How do you grip a protein surface that mixes charge with grease? Our site, on a glyoxalase from Cytophagia, places an arginine and two acidic side chains beside phenylalanines and a valine. A binder has to satisfy the charges while covering the nonpolar patch.

Here is the target: MQNTLETSPAEQIQNELLRPILKSQNGLILALFRHYLTKHKFNFARSSPEDQSVFIDHTLKKDQKFKNLMIGIIVGHFSAAQWQRYAPHEEELNRRIATMLIKRIDSQKAQLMG

And here is our starting antibody Fv: VH: QVQLQESGAEVMKPGASVKISCKATGYTITDGYIEWVKQRPGHGLEWIGEIDAKKDKTYYNEKFKGKATFTADTSSNTAYMQLSSLTSEDSAVYYCARSTKSKSYWGQGTTLTVSS VL: DIELTQSPATLSVTPGDSVSLSCRASQSVSIMLHWYQQKSHESPRLLIKYVDERASGIPSRFSGSGSGTDFTLSINSVETEDFGMYFCQQRFGDSYTFGGGTKLEIK

Folding the sequences together gives this model.
Amino acid sequence: MQNTLETSPAEQIQNELLRPILKSQNGLILALFRHYLTKHKFNFARSSPEDQSVFIDHTLKKDQKFKNLMIGIIVGHFSAAQWQRYAPHEEELNRRIATMLIKRIDSQKAQLMG
Amino acid sequence: QVQLQESGAEVMKPGASVKISCKATGYTITDGYIEWVKQRPGHGLEWIGEIDAKKDKTYYNEKFKGKATFTADTSSNTAYMQLSSLTSEDSAVYYCARSTKSKSYWGQGTTLTVSS
Amino acid sequence: DIELTQSPATLSVTPGDSVSLSCRASQSVSIMLHWYQQKSHESPRLLIKYVDERASGIPSRFSGSGSGTDFTLSINSVETEDFGMYFCQQRFGDSYTFGGGTKLEIK
């Protein structure tokens, strides 16, 4: 285990690159998820809060086409230098991106009602 | 601890209306939906619909539109289902229910008998 | 409405046997598929949520599998307390329909 006072490269990239991009792209993220709901005919607005959360989690973890689209939107904001920082940690960072997307969409479920 | 207590058994004549109550204790009915389910012998379980007491919104199975009406009284923490224009096909046990992430809570069931 | 077809209608077994109960949906319900047990003169009891997640207090001999349109409830080494009715329910569509049920009875 490294020194407990240092943040890992993945944590640094998350805080410096991923969080600002997710925040700036919030509107698009919600719009794309709203489109997904319409396309798949899941009645999200009527569903219980728990069913809504489960559907969000399942979609971002198991629908590989949609998951890759959403990750691509975030990564598409990288410069070449930022990509070079990201690439060695791609597997871990993609898991973090998916988790942050789930949390972000889930915390704003009210905006998906209409 | 969450409990749903339904009103007692009812014997009704065809054409009448009946109102079944579902009193919640251990949680506030605006914290989730109350669902209603019908069970006749040989017909299994039929979902009637649900009420979101917080938003005052109801959702009905198409088969029960015009038959069932849901209301809620937040001051008494009680949900209601009214059944109108009763026929013998309305004779059944009626449950109210609430589901959470790890559990579902069901009333004890209200037996309705419709006979002349 | 989304129809759920359960099979078999009745399953006669001896305690200790392992069994599988089928539920087929008329269209995809994603993972919005739940299983309930109902013993005689009792309210339904949630067994499995979201295809494969056991509800609180449900023994590990109960498990679920499947996705989309085809789902299975498995009971490993049936115990005498397991006899009763089993229903699947989908919570994907506009109406949260139940299957017709499978009766698990002692042989």

Numbering runs sequentially along each chain, not by an antibody convention. All structures and binding effects are computed estimates, untested by experiment. We compare each variant with the parent, the best design so far.

## Variant 1

We begin with heavy-chain Lys101Asn and light-chain Tyr50Thr, Phe92Leu and Tyr96Thr. On the target, the lysine touches Glu50; Tyr50 covers Glu50, Asp51 and Val54; Phe92 meets Lys41 and Phe42; and Tyr96 meets Arg46.

Predicted binding is worse. The antibody shifts, Asn101 reaching target Asp51 and Thr50 reaching His58 and Lys62. These new hydrogen bonds probably cannot make up for three lost rings.

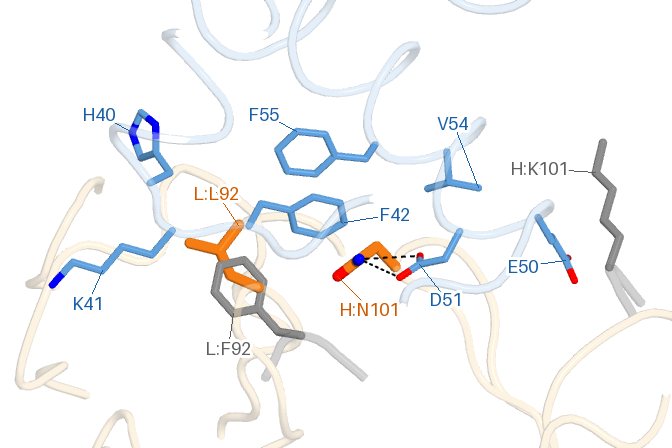
Light-chain Phe92Leu and heavy-chain Lys101Asn near target Phe42, Glu50 and Asp51, with old side chains gray, new ones orange and the target blue. Throughout, dashed lines are the polar contacts of just the one model drawn; only those that persist from model to model count as bonds in the text.

## Variant 2

Next come heavy-chain Tyr33Gly and light-chain Ile31Gly, Tyr50Leu and Tyr96Trp. Tyr33 hydrogen-bonds to the backbone of target Arg46, which Tyr96 also touches. Ile31 covers target Val54 and His58, and Tyr50 hydrogen-bonds to Asp51.

This variant is predicted to bind far less tightly, with no reliable placement. The glycines may strip away too much contact surface.

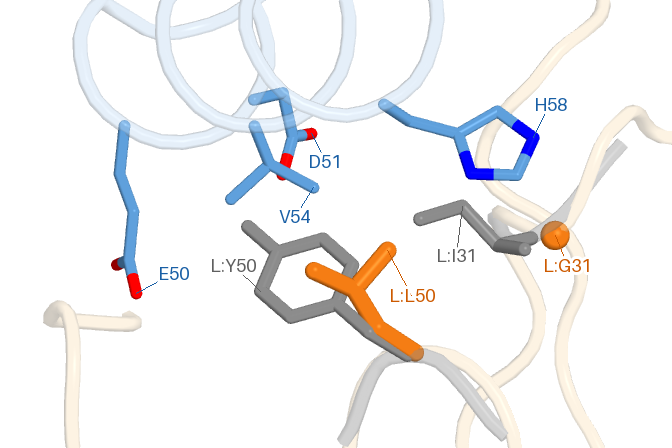
Light-chain Tyr50Leu and Ile31Gly, overlaid on the parent's pose, beside target Asp51, Val54 and His58.

## Variant 3

Light-chain Lys49His replaces a framework salt bridge to target Glu50, while light-chain Phe92Trp enlarges the CDR-L3 ring against Lys41 and Phe42.

With both in place, modelled binding is about unchanged, and we keep the parent. His49 makes no lasting contact, while Trp92 meets target Phe42 and Phe55. Either the bridge matters little or the larger ring compensates.

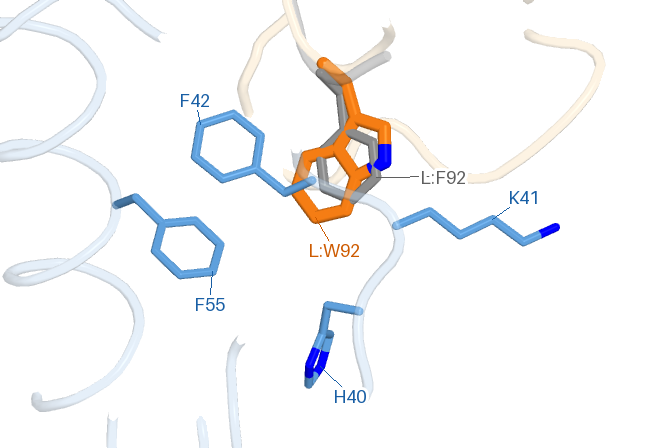
Light-chain Phe92Trp beside target Lys41, Phe42 and Phe55.

## Variant 4

Heavy-chain Tyr59Phe and light-chain Tyr96Phe each remove a hydroxyl from a ring resting on target Arg46.

Against the parent, predicted affinity falls. Phe59 stays on the arginine, Phe96 only grazes it, and light-chain Lys49 and Tyr50 lose target Glu50. Perhaps one or both hydroxyls help seat this arrangement.

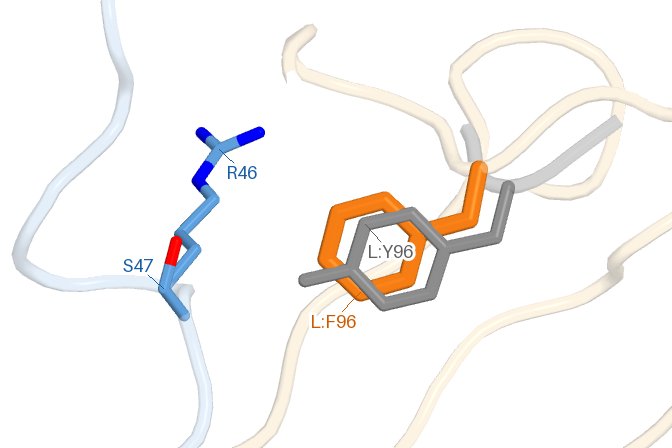
Light-chain Tyr96Phe near target Arg46 and Ser47.

## Variant 5

Now take heavy-chain Tyr59Arg with light-chain Ser30Asn and Asp94Ser. Tyr59 lies against target Arg46, Ser30 brushes Phe55 and His58, and Asp94 hydrogen-bonds to Asn43 and Arg46.

In predicted binding, this is a large step backward. Asn30 settles on target Phe55, but Ser94 loses both bonds and Arg59 puts positive charge beside Arg46. Repulsion and lost bonds plausibly add up.

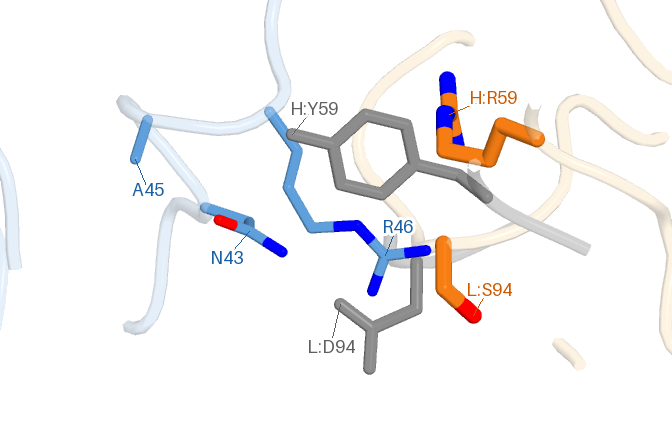
Heavy-chain Tyr59Arg and light-chain Asp94Ser around target Asn43 and Arg46.

## Variant 6

Consider heavy-chain Tyr33Pro and Ser102Asp with light-chain Ile31Asp and Lys49Glu. Tyr33 holds the backbone of target Arg46, Ser102 grazes Glu50, Ile31 covers Val54 and His58, and Lys49 pairs with Glu50.

The set tends to worsen computed binding. Asp31 bonds to target His58 and Lys62, but the other three positions disengage. Placing two acids near target Glu50 is probably unfavorable.

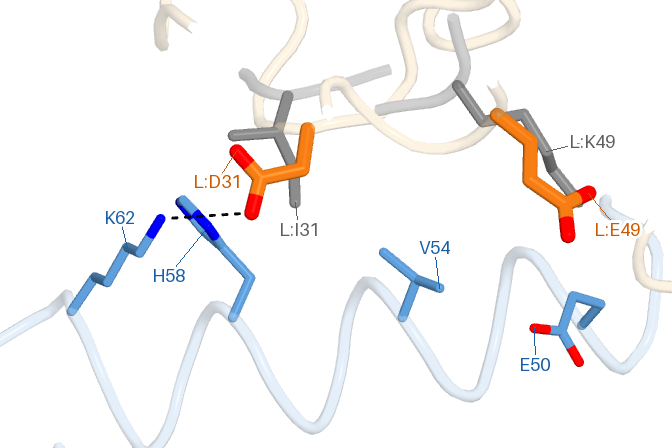
Light-chain Ile31Asp and Lys49Glu with target Glu50, Val54, His58 and Lys62.

## Variant 7

Here we have heavy-chain Lys101Arg and light-chain Met32Arg, Tyr50Met and Phe92Trp. On the target, Lys101 touches Glu50, Met32 lies against Phe42, Asp51 and Phe55, Tyr50 bonds to Asp51, and Phe92 meets Lys41 and Phe42.

The prediction is far worse, with no dependable pose. Trp92 was tolerated earlier, so suspicion falls on the others, such as the charge placed among target phenylalanines.

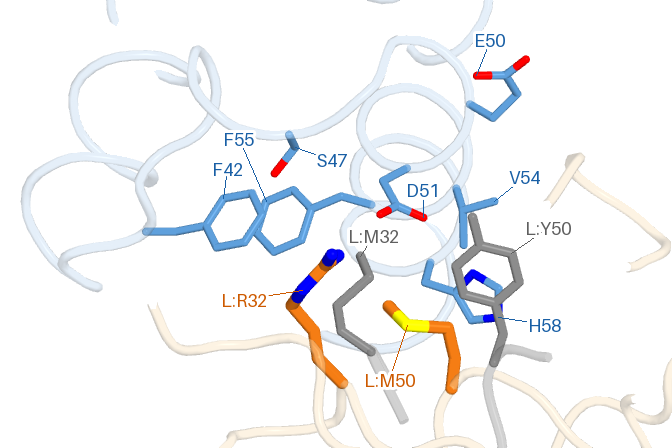
Light-chain Met32Arg and Tyr50Met near target Phe42, Asp51, Val54 and Phe55.

## Variant 8

Light-chain Tyr50Asn and Arg91Ser change two partners of target Asp51, one making a hydrogen bond and the other a salt bridge.

Expected binding is far weaker, and the complex has no convincing geometry. A covered carboxylate needs partners to replace water, and these shorter side chains probably cannot reach it.

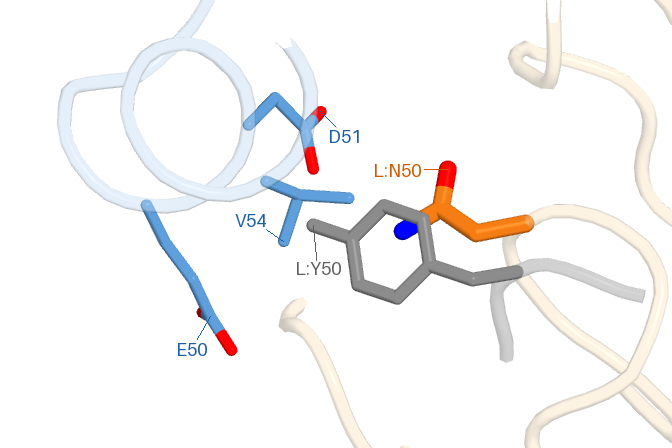
Light-chain Tyr50Asn near target Glu50, Asp51 and Val54.

## Variant 9

Heavy-chain Lys55Gly, outside the contacts, accompanies light-chain Ile31Ser, Tyr50Trp and Phe92Tyr. Those three positions cover target Val54 and His58, Glu50 and Asp51, and Lys41 and Phe42, respectively.

With these mutations, the target is engaged far worse in the model, and placement is uncertain. Even a large ring may not substitute for Tyr50, though we cannot separate the four effects.

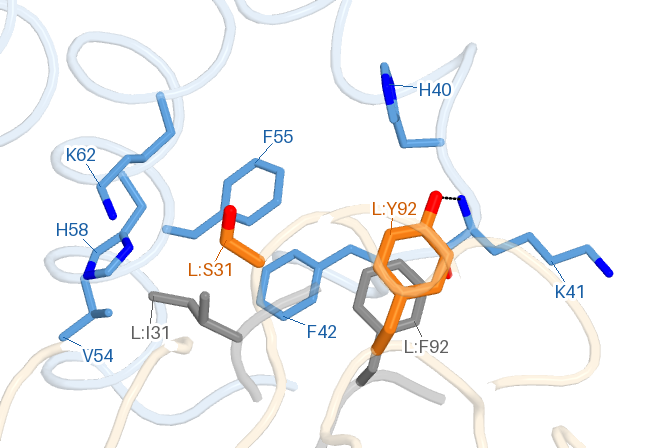
Light-chain Phe92Tyr and Ile31Ser near target Lys41, Phe42, Val54 and His58.

## Variant 10

We turn to heavy-chain Tyr33Arg and light-chain Ile31Phe and Tyr96His. Both tyrosines contact target Arg46, and the isoleucine covers Val54 and His58.

Predicted affinity rises, and all three carry forward. Arg33 hydrogen-bonds to the backbone of target Arg46 and Ser47 and touches Ser48, while Phe31 adds Phe55. His96 makes no stable contact, and the light-chain Lys49 bridge disappears. Extra backbone bonding and aromatic packing likely outweigh those losses.

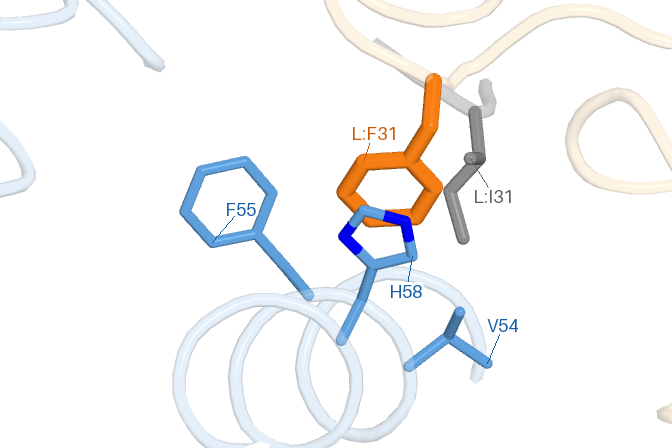
Light-chain Ile31Phe against target Val54, Phe55 and His58.

## Variant 11

Heavy-chain Gly32Tyr in CDR-H1 and Ser99His in CDR-H3 enlarge two residues that only skim target Glu50.

For modelled binding, this is an improvement, giving us a new parent. Tyr32 rests against that glutamate, His99 still skims it, and light-chain His96 gains a hydrogen bond to target Arg46. The tyrosine may fill an empty edge, but the pair shares the credit.

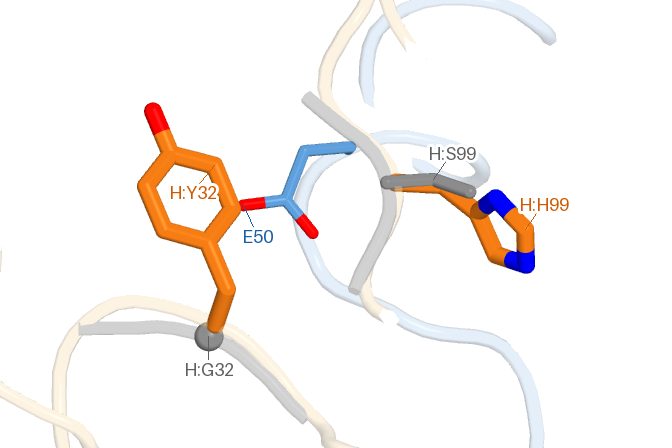
Heavy-chain Gly32Tyr and Ser99His beside target Glu50.

## Variant 12

Consider heavy-chain Arg33Glu and Glu50Lys with light-chain Phe31Asp and Tyr50Arg. Arg33 holds the target's loop backbone, and heavy-chain Glu50 pairs with target Arg46. Phe31 covers target Val54, Phe55 and His58, while Tyr50 bonds to Asp51.

Computed binding worsens sharply, leaving no trustworthy pose. Swapping the heavy-chain charges probably costs the backbone bonds and sets a lysine against target Arg46.

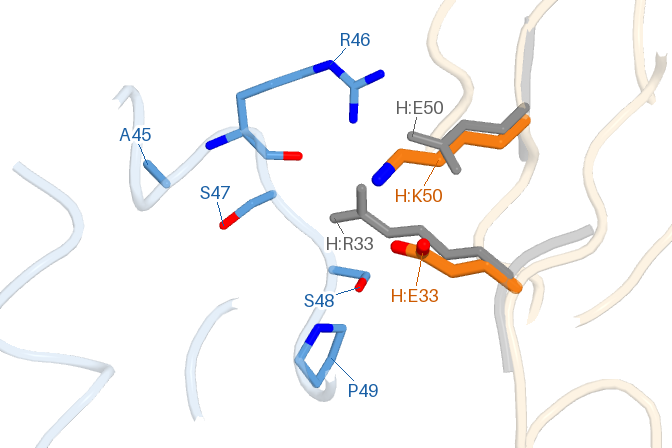
Heavy-chain Arg33Glu and Glu50Lys, overlaid on the parent's pose, near target Arg46, Ser47 and Ser48.

## Variant 13

Next are heavy-chain Tyr59His and light-chain Phe31Asn and Phe92Tyr. These rings lie, in order, on target Arg46, on Val54, Phe55 and His58, and on Lys41 and Phe42.

The predicted result is far worse. His59 hydrogen-bonds to target Arg46 and Tyr92 keeps its neighbors, but Asn31 retains only His58, and heavy-chain Tyr32 loses target Glu50. Reduced nonpolar coverage is a likely contributor.

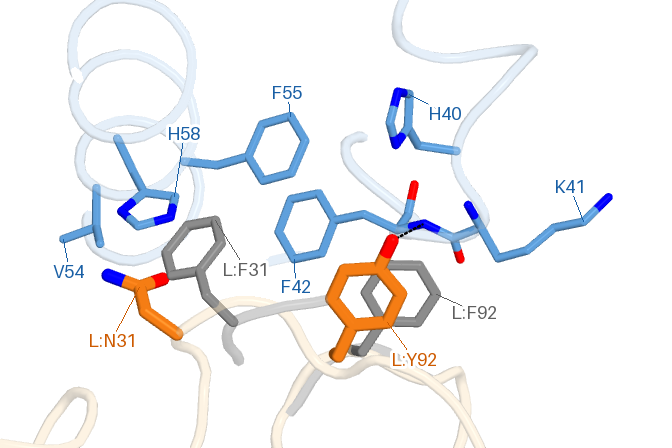
Light-chain Phe92Tyr and Phe31Asn near target Phe42, Val54, Phe55 and His58.

## Variant 14

Heavy-chain Thr28Asp and Lys103Asp change residues with no sustained target contact.

This variant is expected to bind about as tightly as the parent, which stays. Neither aspartate reaches the target. Elsewhere, heavy-chain Glu50 loses target Arg46 while light-chain Asp52 gains Lys62, changes that may offset each other.

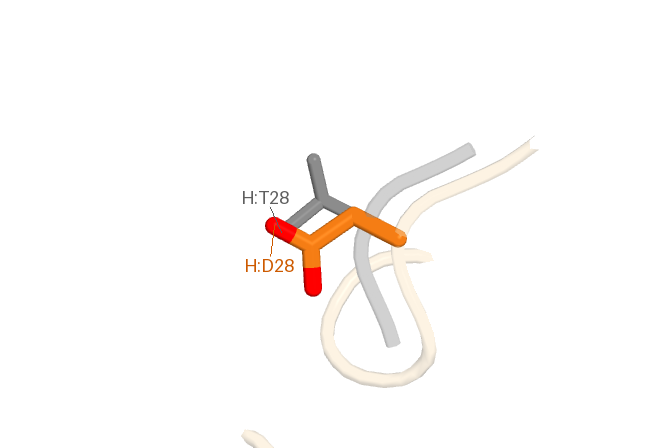
Heavy-chain Thr28Asp, with no target residue close enough to draw.

## Variant 15

Heavy-chain Tyr32Ser and Tyr59Asn and light-chain Phe92Leu replace rings on target Glu50, Arg46, and Lys41 and Phe42, respectively.

With these in place, predicted engagement is far poorer. Ser32 disengages, Leu92 keeps only target Phe42, and the heavy-chain Glu50 salt bridge disappears. Asn59 hydrogen-bonds to target Arg46, but that seems a poor trade for broad ring contacts.

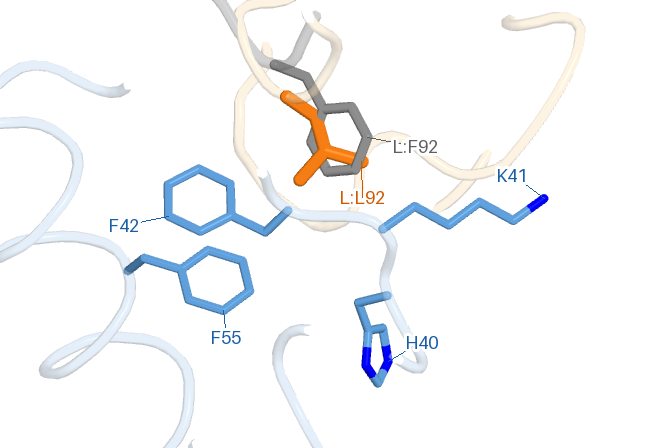
Light-chain Phe92Leu beside target Lys41, Phe42 and Phe55.

## Variant 16

Now we try heavy-chain Thr58Ala and Lys103Asp with light-chain Val51Thr and Ala55Val. None of these positions steadily touches the target.

Relative to the parent, computed affinity increases, so all four carry forward. The new residues also stay clear, and light-chain His96 loses its bond to target Arg46. The contacts do not explain this gain.

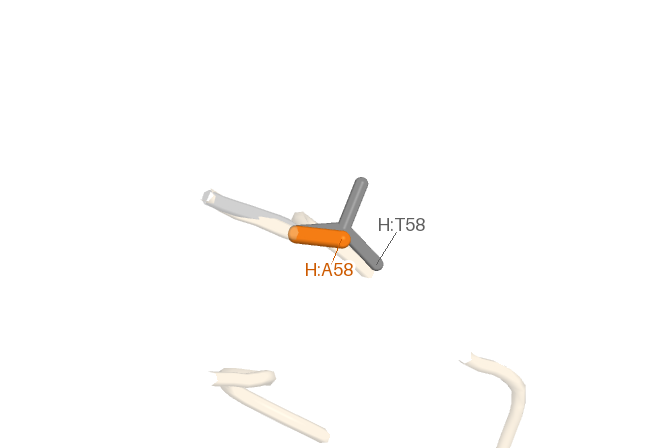
Heavy-chain Thr58Ala, with no target residue near enough to show.

## Variant 17

Take heavy-chain Arg33Tyr and light-chain Tyr50Phe, Phe92Ile and Asp94Ala. On the target, Arg33 holds the backbone of Arg46 and Ser47, Tyr50 bonds to Asp51, Phe92 covers Lys41 and Phe42, and Asp94 bonds to Asn43 and Arg46.

In predicted binding, this is a major setback, without a credible pose. Removing several hydrogen-bonding groups together probably undermines the fit.

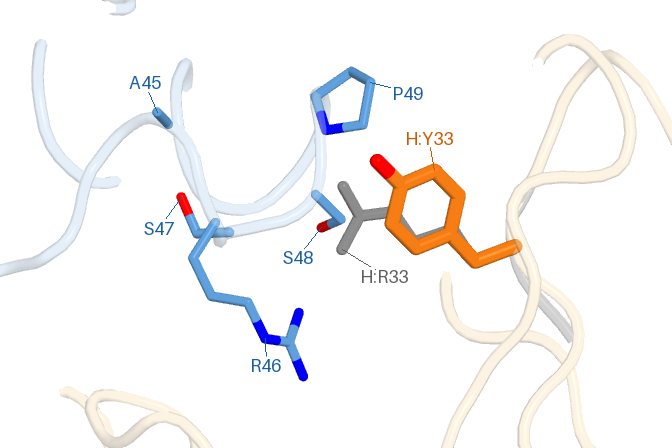
Heavy-chain Arg33Tyr, overlaid on the parent's pose, near target Arg46, Ser47 and Ser48.

## What the target wants

Our best design is variant 16, which includes the mutations of variants 10 and 11. It has a confidently modelled interface and far better predicted binding than the start.

Here is its sequence: VH: QVQLQESGAEVMKPGASVKISCKATGYTITDYRIEWVKQRPGHGLEWIGEIDAKKDKAYYNEKFKGKATFTADTSSNTAYMQLSSLTSEDSAVYYCARHTKSDSYWGQGTTLTVSS VL: DIELTQSPATLSVTPGDSVSLSCRASQSVSFMLHWYQQKSHESPRLLIKYTDERVSGIPSRFSGSGSGTDFTLSINSVETEDFGMYFCQQRFGDSHTFGGGTKLEIK

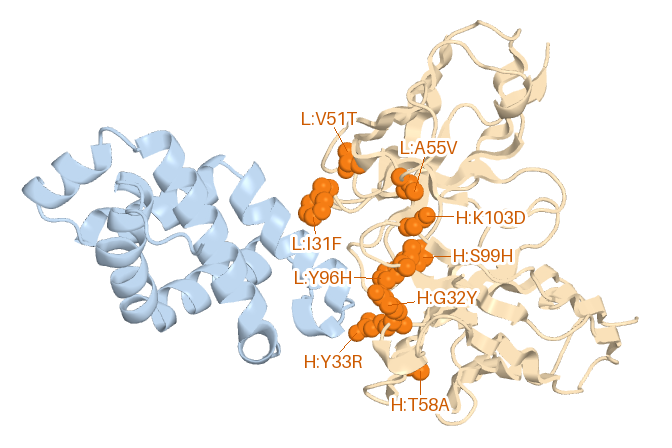
The final complex, with the target pale blue, the binder pale orange and side chains that differ from the start as orange spheres.

Because mutations come in groups, our lessons about single positions are inferences. Around target Arg46, the predictions favor a ring at heavy-chain Tyr59, acids at heavy-chain Glu50 and light-chain Asp94, and a long donor, heavy-chain Arg33, reaching the loop backbone. Target Asp51 appears to want light-chain Tyr50 and Arg91; every variant replacing that tyrosine is predicted to bind worse.

For the patch around target Phe42, Val54 and Phe55, the predictions favor large nonpolar side chains: light-chain Phe31, Met32 and an aromatic at 92. Target Glu50 suits packing from heavy-chain Tyr32 and Lys101, while its salt bridge to the light chain seems dispensable.

The models argue against small or charged residues over the nonpolar patch, positive charge aimed at the side chain of target Arg46, and trading a well-seated ring for one extra hydrogen bond.